# Mutating a nanobody against flagellar protein FliT

Target, flagellar protein FliT from Cytobacillus: MTATTDLIVCTRELLLHLNQGLPEHEREAYIKKTDNLLDQRFILMRQVDFQSTEAQKMKDVLLKQDRAIKQLLDQHQQIIKDDIKRLKVQKVKSKQYANPYEAVGMSDGVFYDKRN

Starting nanobody, numbered sequentially along the chain: EVQLVESGGGVVQPGGSLRLSCAASGFTFSSYIMSWVRQAPGKGPEWVSSIFIISNAALYADSVKGRFTISRDNSKNTLYLQMNSLRPEDTALYYCARDSGGFDITDFDYSSQGTLVTVSS

The two are predicted to dock like this:
Amino acid sequence: MTATTDLIVCTRELLLHLNQGLPEHEREAYIKKTDNLLDQRFILMRQVDFQSTEAQKMKDVLLKQDRAIKQLLDQHQQIIKDDIKRLKVQKVKSKQYANPYEAVGMSDGVFYDKRN
Amino acid sequence: EVQLVESGGGVVQPGGSLRLSCAASGFTFSSYIMSWVRQAPGKGPEWVSSIFIISNAALYADSVKGRFTISRDNSKNTLYLQMNSLRPEDTALYYCARDSGGFDITDFDYSSQGTLVTVSS
Repeated sequence: MTATTDLIVCTRELLLHLNQGLPEHEREAYIKKTDNLLDQRFILMRQVDFQSTEAQKMKDVLLKQDRAIKQLLDQHQQIIKDDIKRLKVQKVKSKQYANPYEAVGMSDGVFYDKRN
Repeated sequence: EVQLVESGGGVVQPGGSLRLSCAASGFTFSSYIMSWVRQAPGKGPEWVSSIFIISNAALYADSVKGRFTISRDNSKNTLYLQMNSLRPEDTALYYCARDSGGFDITDFDYSSQGTLVTVSS
């Protein structure tokens, strides 16, 4: 069993995981598994001799896998960014209903970096 | 508009070194596998090196292993090729290329015009 073969197998497991899609619920466990697989892949990338005949024979597979991972990670990051932006808008609206004086800046009279 | 502009070619003696640069614009540079290709006089294109997206690991043609180093700086949208221990057979037009996403390593959708590297005494 070679480092190149181990890298290809690990990367396929990562791609199968990423292709399931970012879930709406229990997202933390999904992301933790993604991070673990990325860490495992990083270790294997350091073990591969990319100048070897074996890596050269598999170069198209290795490069295609790298592109696919990047594309899927970018898609997941964009979904997370959009969800954070939507949650921030909802938090601002909820705060305005619960404490309208905070929205207009009516607080006690003390202004220093610890309060504002 | 996608643009790839290379520089750093010239004439050098055997055993010498050159560093090629390729400035990219008009696309998200960090999302593409990038390659160096060379074409010697009277020959077809020869793939030289490609660089991964995620880890910046690299693949090299057997003819240049141990002598050439590909790298990228995504903050500057620039691809590099450090060429050491140059030999007369390294004489070629060198150009950078963006991978088209196909299976053939020479399947590029955009390439630079090329810079001439001449290795002679």

All structures and binding effects described here were computed rather than measured.

## The CDR2 and CDR3 loops

The first mutant changed nanobody Gly101 to Leu. Under this mutation, predicted affinity fell sharply. Gly101, in CDR3, had only grazed target Arg67, and with leucine the nanobody could not be placed reliably. A bulky hydrophobic group may have been a poor neighbor for the charged arginine.

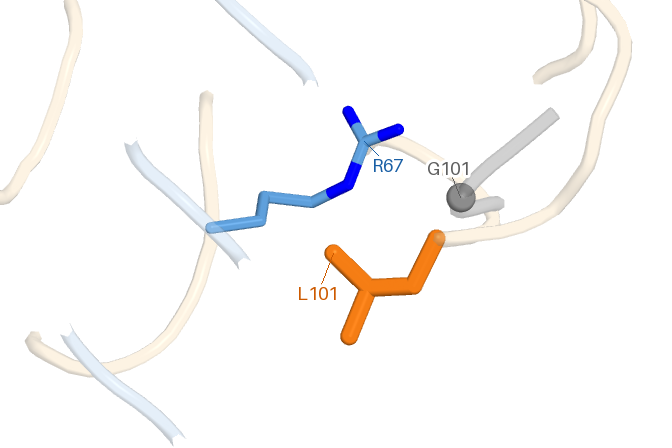
Gly101 to Leu overlaid on the parent pose near target Arg67, with the old side chain gray, the new one orange and the target blue. Here and below, any dashes link polar atoms that lie close in one sampled model; the text follows the consensus of the predictions, so the two can differ.

The next mutant combined Phe52 to Gln, Ser55 to Tyr, Asp99 to Tyr and Phe103 to Arg. By the model's reckoning, it was a far weaker binder than the parent sequence, and its pose was uncertain. In CDR2, Phe52 had nestled against target Met45, Phe50, Leu62, Leu63 and Asp66, while Ser55 skirted that patch. Asp99 had formed a salt bridge with target Arg67, and Phe103 had rested on target Lys64. Losing both aromatic packing and a charge pair was plausibly costly, though no single mutation could be blamed.

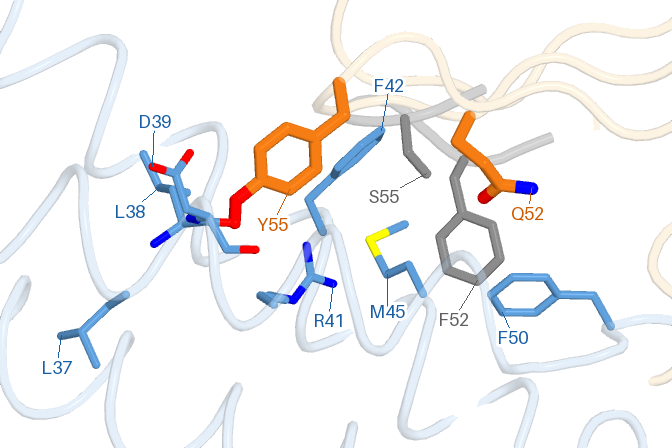
Ser55 to Tyr and Phe52 to Gln, with target Arg41, Phe42, Met45 and Phe50.

Upon mutation of Ile54 to Leu, the complex was predicted to form much more readily. Both residues made a backbone hydrogen bond to target Asp66 and lay against target Asp66, Ile69 and Lys70. Elsewhere, nanobody Ser50 gained contact with target Leu63. Leucine branches farther from the backbone and may have let the loop settle better, but the contacts hardly explained so large a gain. This mutant became the parent sequence.

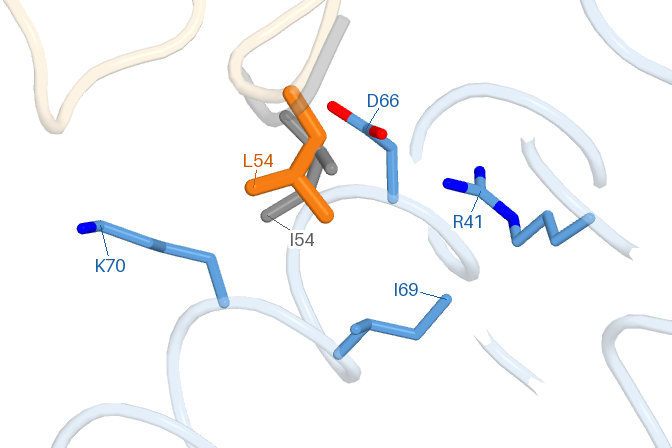
Ile54 to Leu beside target Asp66, Ile69 and Lys70.

## The interface rim and the salt bridge

Ser31 to Tyr, Ser50 to Ala, Ala58 to Pro and Gly101 to Tyr came together. Under these mutations, computed affinity dropped steeply, and no dependable pose emerged. Ser50 had touched target Leu63, while Ser31, Ala58 and Gly101 had only brushed target Lys70, Phe50 and Arg67, respectively. The large rings may have crowded the rim, or proline may have distorted the backbone.

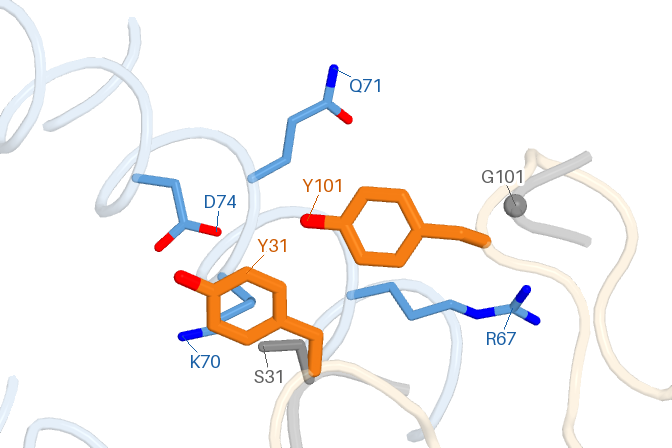
Gly101 to Tyr and Ser31 to Tyr, with target Arg67, Lys70, Gln71 and Asp74.

The Ser55 to Ile mutant was, in the model's estimate, a weaker binder than the parent sequence. Serine had scarcely reached target Met45, whereas isoleucine pressed against both that residue and target Arg41. The added contact did not explain the loss, a reminder that more packing need not mean a better design.

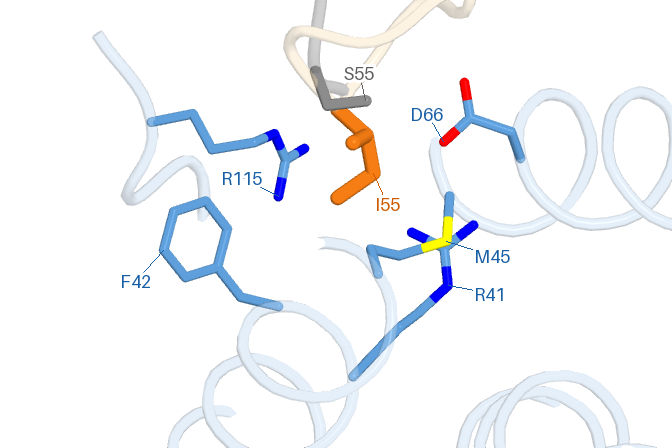
Ser55 to Ile among target Arg41, Phe42, Met45 and Asp66.

Upon mutation of Asp99 to Glu, the modelled complex formed about as readily as before. The longer acid kept the salt bridge to target Arg67, although nanobody Leu59 lost contact with target Ala55. The charge pair apparently tolerated an extra methylene without profiting from it, and Asp99 was retained.

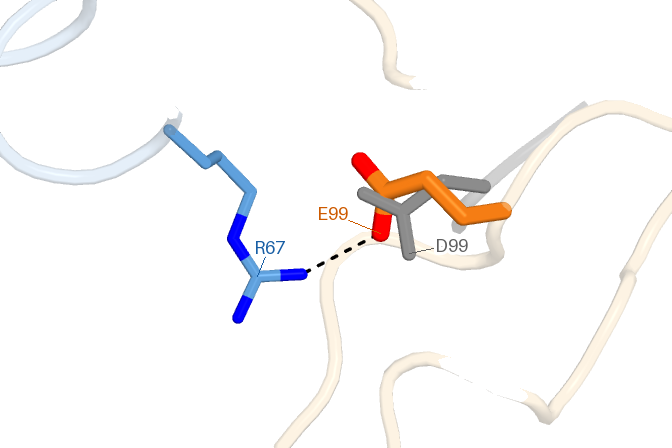
Asp99 to Glu opposite target Arg67.

Another mutant joined Leu54 to Ile, Ser55 to Gln, Phe103 to Gly and Ile105 to Val. Predicted affinity held roughly steady under this combination. Ile54 kept leucine's contacts, Gln55 lay against target Phe42 and Met45, and the backbone hydrogen bond from position 103 moved from target Lys64 to Lys59. Val105 lost isoleucine's hold on target Asp60, Leu63 and Lys64. Target Arg67 lost its salt bridge but met nanobody Tyr32, and nanobody Asp107 approached the like-charged target Asp60. Gains and losses may have cancelled, and the parent sequence was kept.

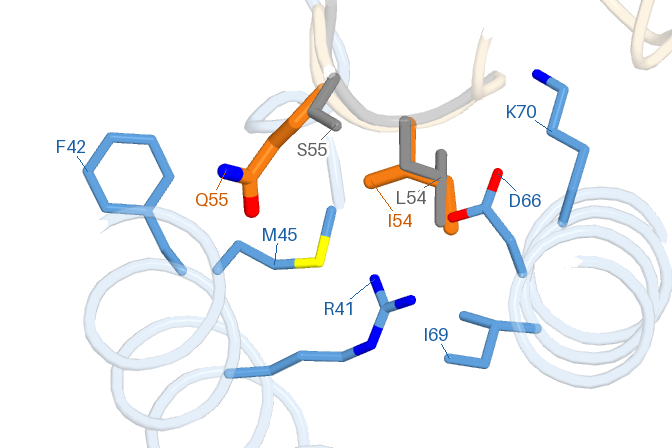
Leu54 to Ile and Ser55 to Gln, with target Phe42, Met45, Asp66 and Ile69.

## The target helix from Asp60 to Asp74

The model rated the Ile53 to Asp mutant a far weaker binder than the parent sequence. Ile53 had lain along target Arg67 and Lys70 while its backbone hydrogen-bonded to target Asp66. An acid might seem suited to two basic neighbors, yet the mutant had no convincing pose. Isoleucine probably covered their hydrocarbon stems, and aspartate may also have been repelled by target Asp66.

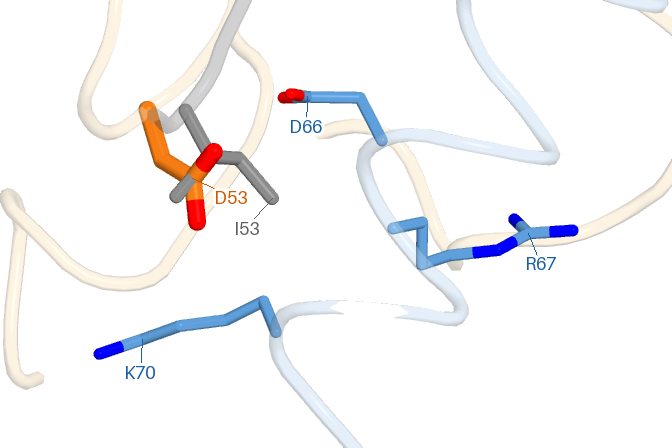
Ile53 to Asp overlaid on the parent pose, with target Asp66, Arg67 and Lys70.

Upon mutation of Gly101 to Gln, the complex was expected to form more readily. Glutamine packed against target Arg67, which glycine had merely skimmed. Compared with the leucine tried in an earlier parent, its flexible stem and polar tip probably suited this charged surface better. Gln101 was carried forward alongside Leu54.

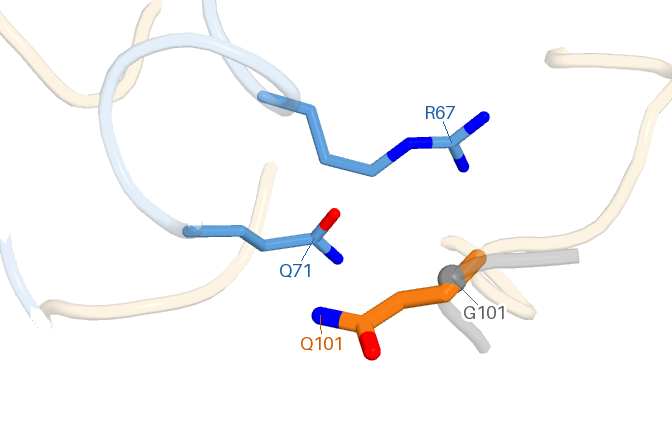
Gly101 to Gln beside target Arg67 and Gln71.

Under the mutation of Ile105 to Pro, predicted affinity went down. Proline preserved contact with target Asp60 and Leu63 and added target Lys64, but nanobody Asp104 now sat close to target Asp60. The rigid ring may have reshaped CDR3 enough to bring the two negative charges together.

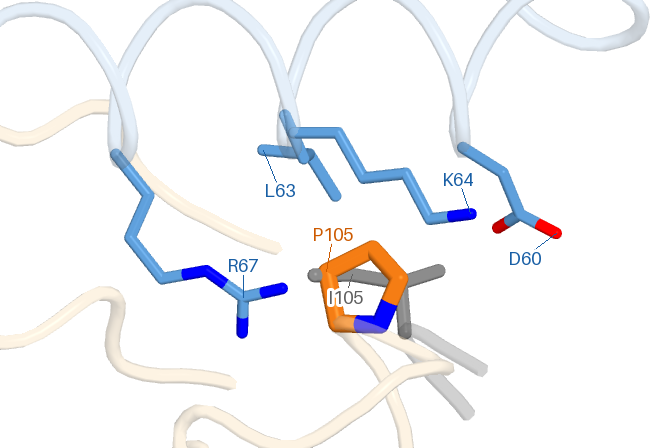
Ile105 to Pro with target Asp60, Leu63 and Lys64.

By the model's reckoning, the Leu54 to Asp mutant bound much more weakly than the parent sequence. Leucine had fitted against target Asp66, Ile69 and Lys70, whereas aspartate left the binding geometry unresolved. As at position 53, the likely cost lay in exchanging hydrophobic packing for a negative charge beside target Asp66.

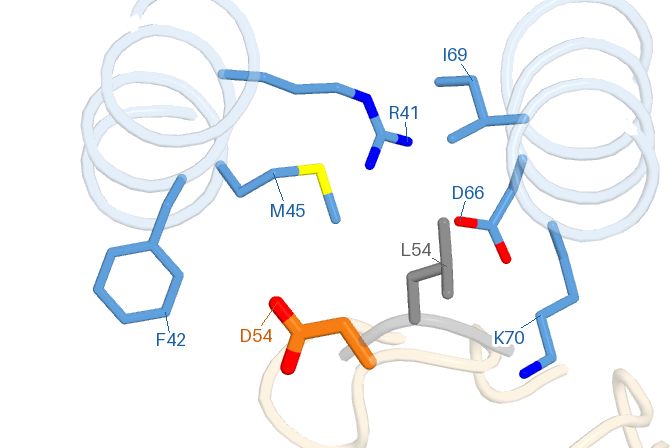
Leu54 to Asp with target Asp66, Ile69 and Lys70.

Upon combining Leu54 to Ile, Ser55 to Gln, Phe103 to Gly and Thr106 to Asp, the complex was predicted to form less readily. Ile54 preserved leucine's contacts, Gln55 met target Phe42 and Met45, and the Gly103 backbone bonded to target Lys59 instead of Lys64. Thr106 had brushed target Lys59, but Asp106 found no lasting partner.

The pose also shifted. Nanobody Ser31 gained a hydrogen bond to target Asp74, as did the Tyr60 backbone to target Gln56. However, the Asp99 salt bridge and Gln101 packing at target Arg67 were lost, nanobody Leu59 left target Ala55, and nanobody Asp104 neared target Asp60. These costs apparently outweighed the new bonds.

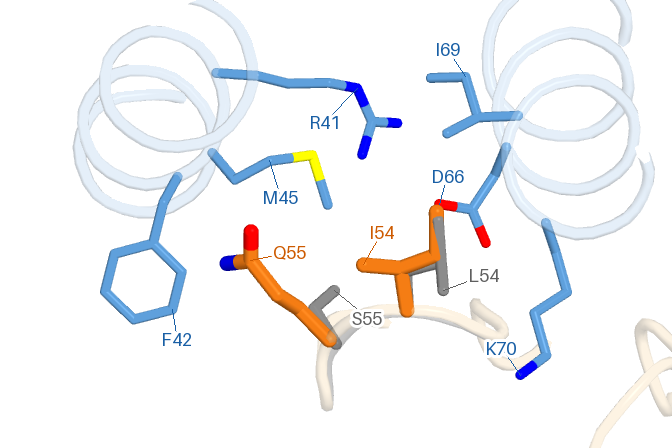
Leu54 to Ile and Ser55 to Gln near target Phe42, Met45, Asp66 and Lys70.

## The hydrophobic patch and its borders

The next mutant carried Ser50 to Thr, Leu59 to Tyr, Asp99 to Tyr and Thr106 to Ala. Under these mutations, computed affinity fell greatly, with no trustworthy pose. Leu59 had contacted target Phe50, Ala55, Lys59, Leu62 and Leu63, the last also touched by nanobody Ser50. Larger residues may have overfilled this patch. Tyr99 could not supply the salt bridge to target Arg67, while Thr106 had little contact to lose. The individual effects could not be separated.

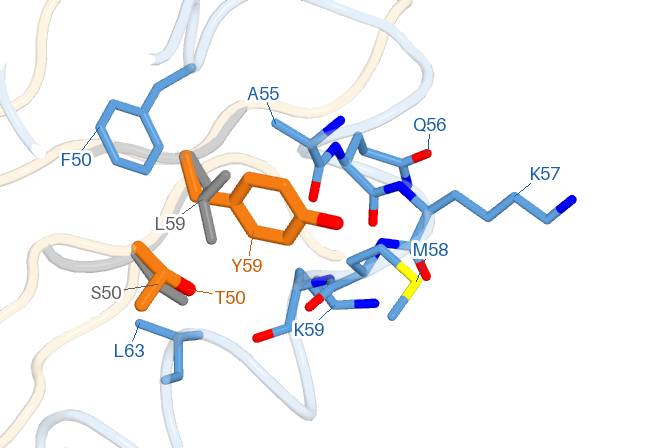
Leu59 to Tyr and Ser50 to Thr overlaid on the parent pose, with target Phe50, Ala55, Lys59 and Leu63.

The Ile33 to Trp mutant was modelled as a far weaker binder than the parent sequence. Ile33, in CDR1, had sat against target Leu63, and with tryptophan no clear placement was found. The indole ring was probably too large for that space.

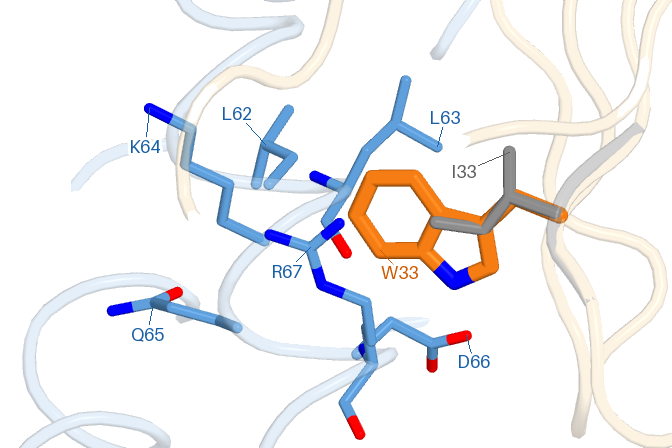
Ile33 to Trp overlaid on the parent pose, with target Leu63, Asp66 and Arg67.

Upon the mutations Leu54 to Ile, Ser55 to Gln, Gln101 to Gly and Thr106 to Ser, the predicted complex formed far less readily and lacked a reliable pose. Ser55 and Thr106 had been marginal contacts of target Met45 and Lys59, respectively. The other two mutations undid both earlier gains, near target Ile69 and Arg67, which probably accounted for much of the decline.

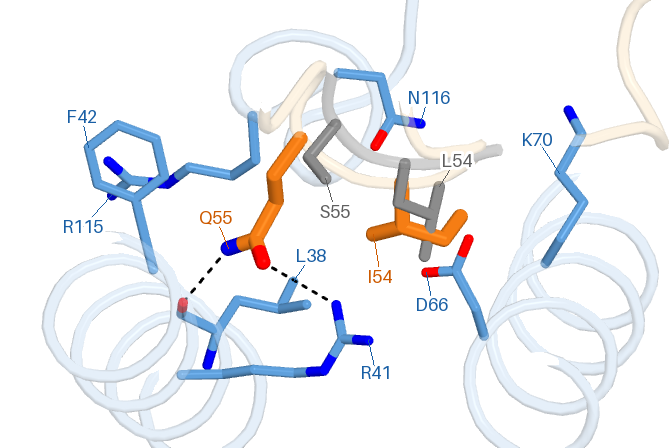
Leu54 to Ile and Ser55 to Gln, with target Arg41, Phe42, Asp66 and Lys70.

Ser31 to Asn, Ser55 to Ile, Phe103 to Asp and Thr106 to Asn were made together. Under this combination, predicted affinity went up, and all four were kept. Ile55 reached well beyond serine, packing against target Arg41, Met45, Phe50 and Asp66 and making a backbone hydrogen bond to the last, while nanobody Phe52 released target Met45. Asn106 turned a glancing contact with target Lys59 into a hydrogen bond. Asp103 retained the backbone bond to target Lys64, whose charge may have suited it, and Asn31 only grazed target Lys70 and Asp74. Since Ile55 alone had been unfavorable in an earlier parent, its value seemed to depend on context.

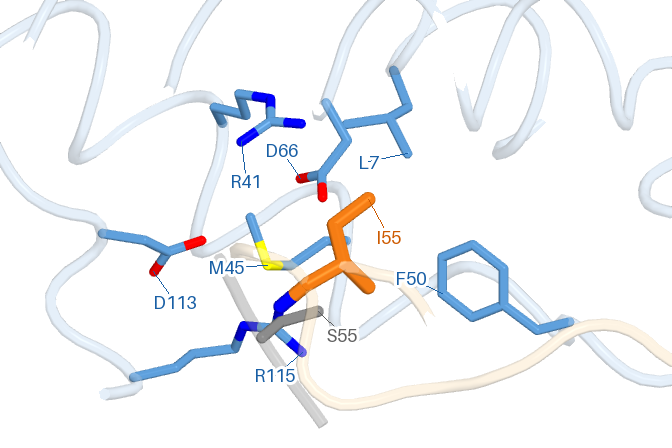
Ser55 to Ile among target Arg41, Met45, Phe50 and Asp66.

## The whole interface

That last mutant was the best overall and was predicted to bind far better than the starting nanobody. It carried Asn31, Leu54, Ile55, Gln101, Asp103 and Asn106.

Final sequence: EVQLVESGGGVVQPGGSLRLSCAASGFTFSNYIMSWVRQAPGKGPEWVSSIFILINAALYADSVKGRFTISRDNSKNTLYLQMNSLRPEDTALYYCARDSQGDDINDFDYSSQGTLVTVSS

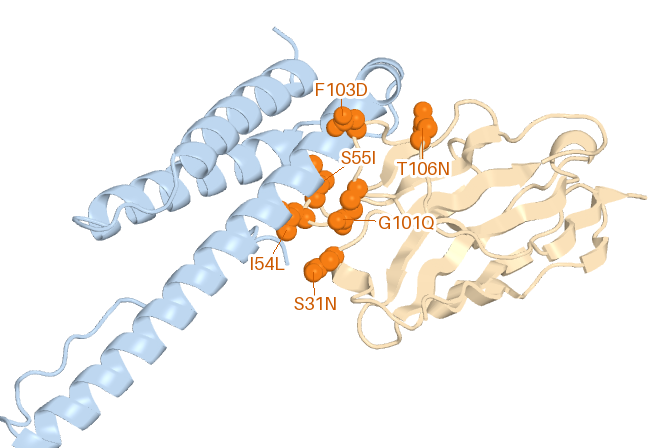
The final complex, with the target pale blue, the nanobody pale orange and the mutated side chains as orange spheres.

The predictions favored a hydrophobic center, with nanobody Ile33, Phe52, Leu59 and Ile105 surrounding target Leu63, and small residues at nanobody positions 50 and 57. They favored aliphatic side chains at 53 and 54, especially leucine at 54, with backbone hydrogen bonds to target Asp66. Around target Arg67 they preferred an acid at 99 and glutamine at 101, which in the final complex also hydrogen-bonded to target Gln71. Asn31, Ile55, Asp103 and Asn106 were supported only as a set.

The predictions disfavored aspartate at 53 or 54, tryptophan at 33, leucine at 101 and proline at 105. More tentatively, they argued against crowding the hydrophobic center or bringing nanobody Asp104 close to target Asp60.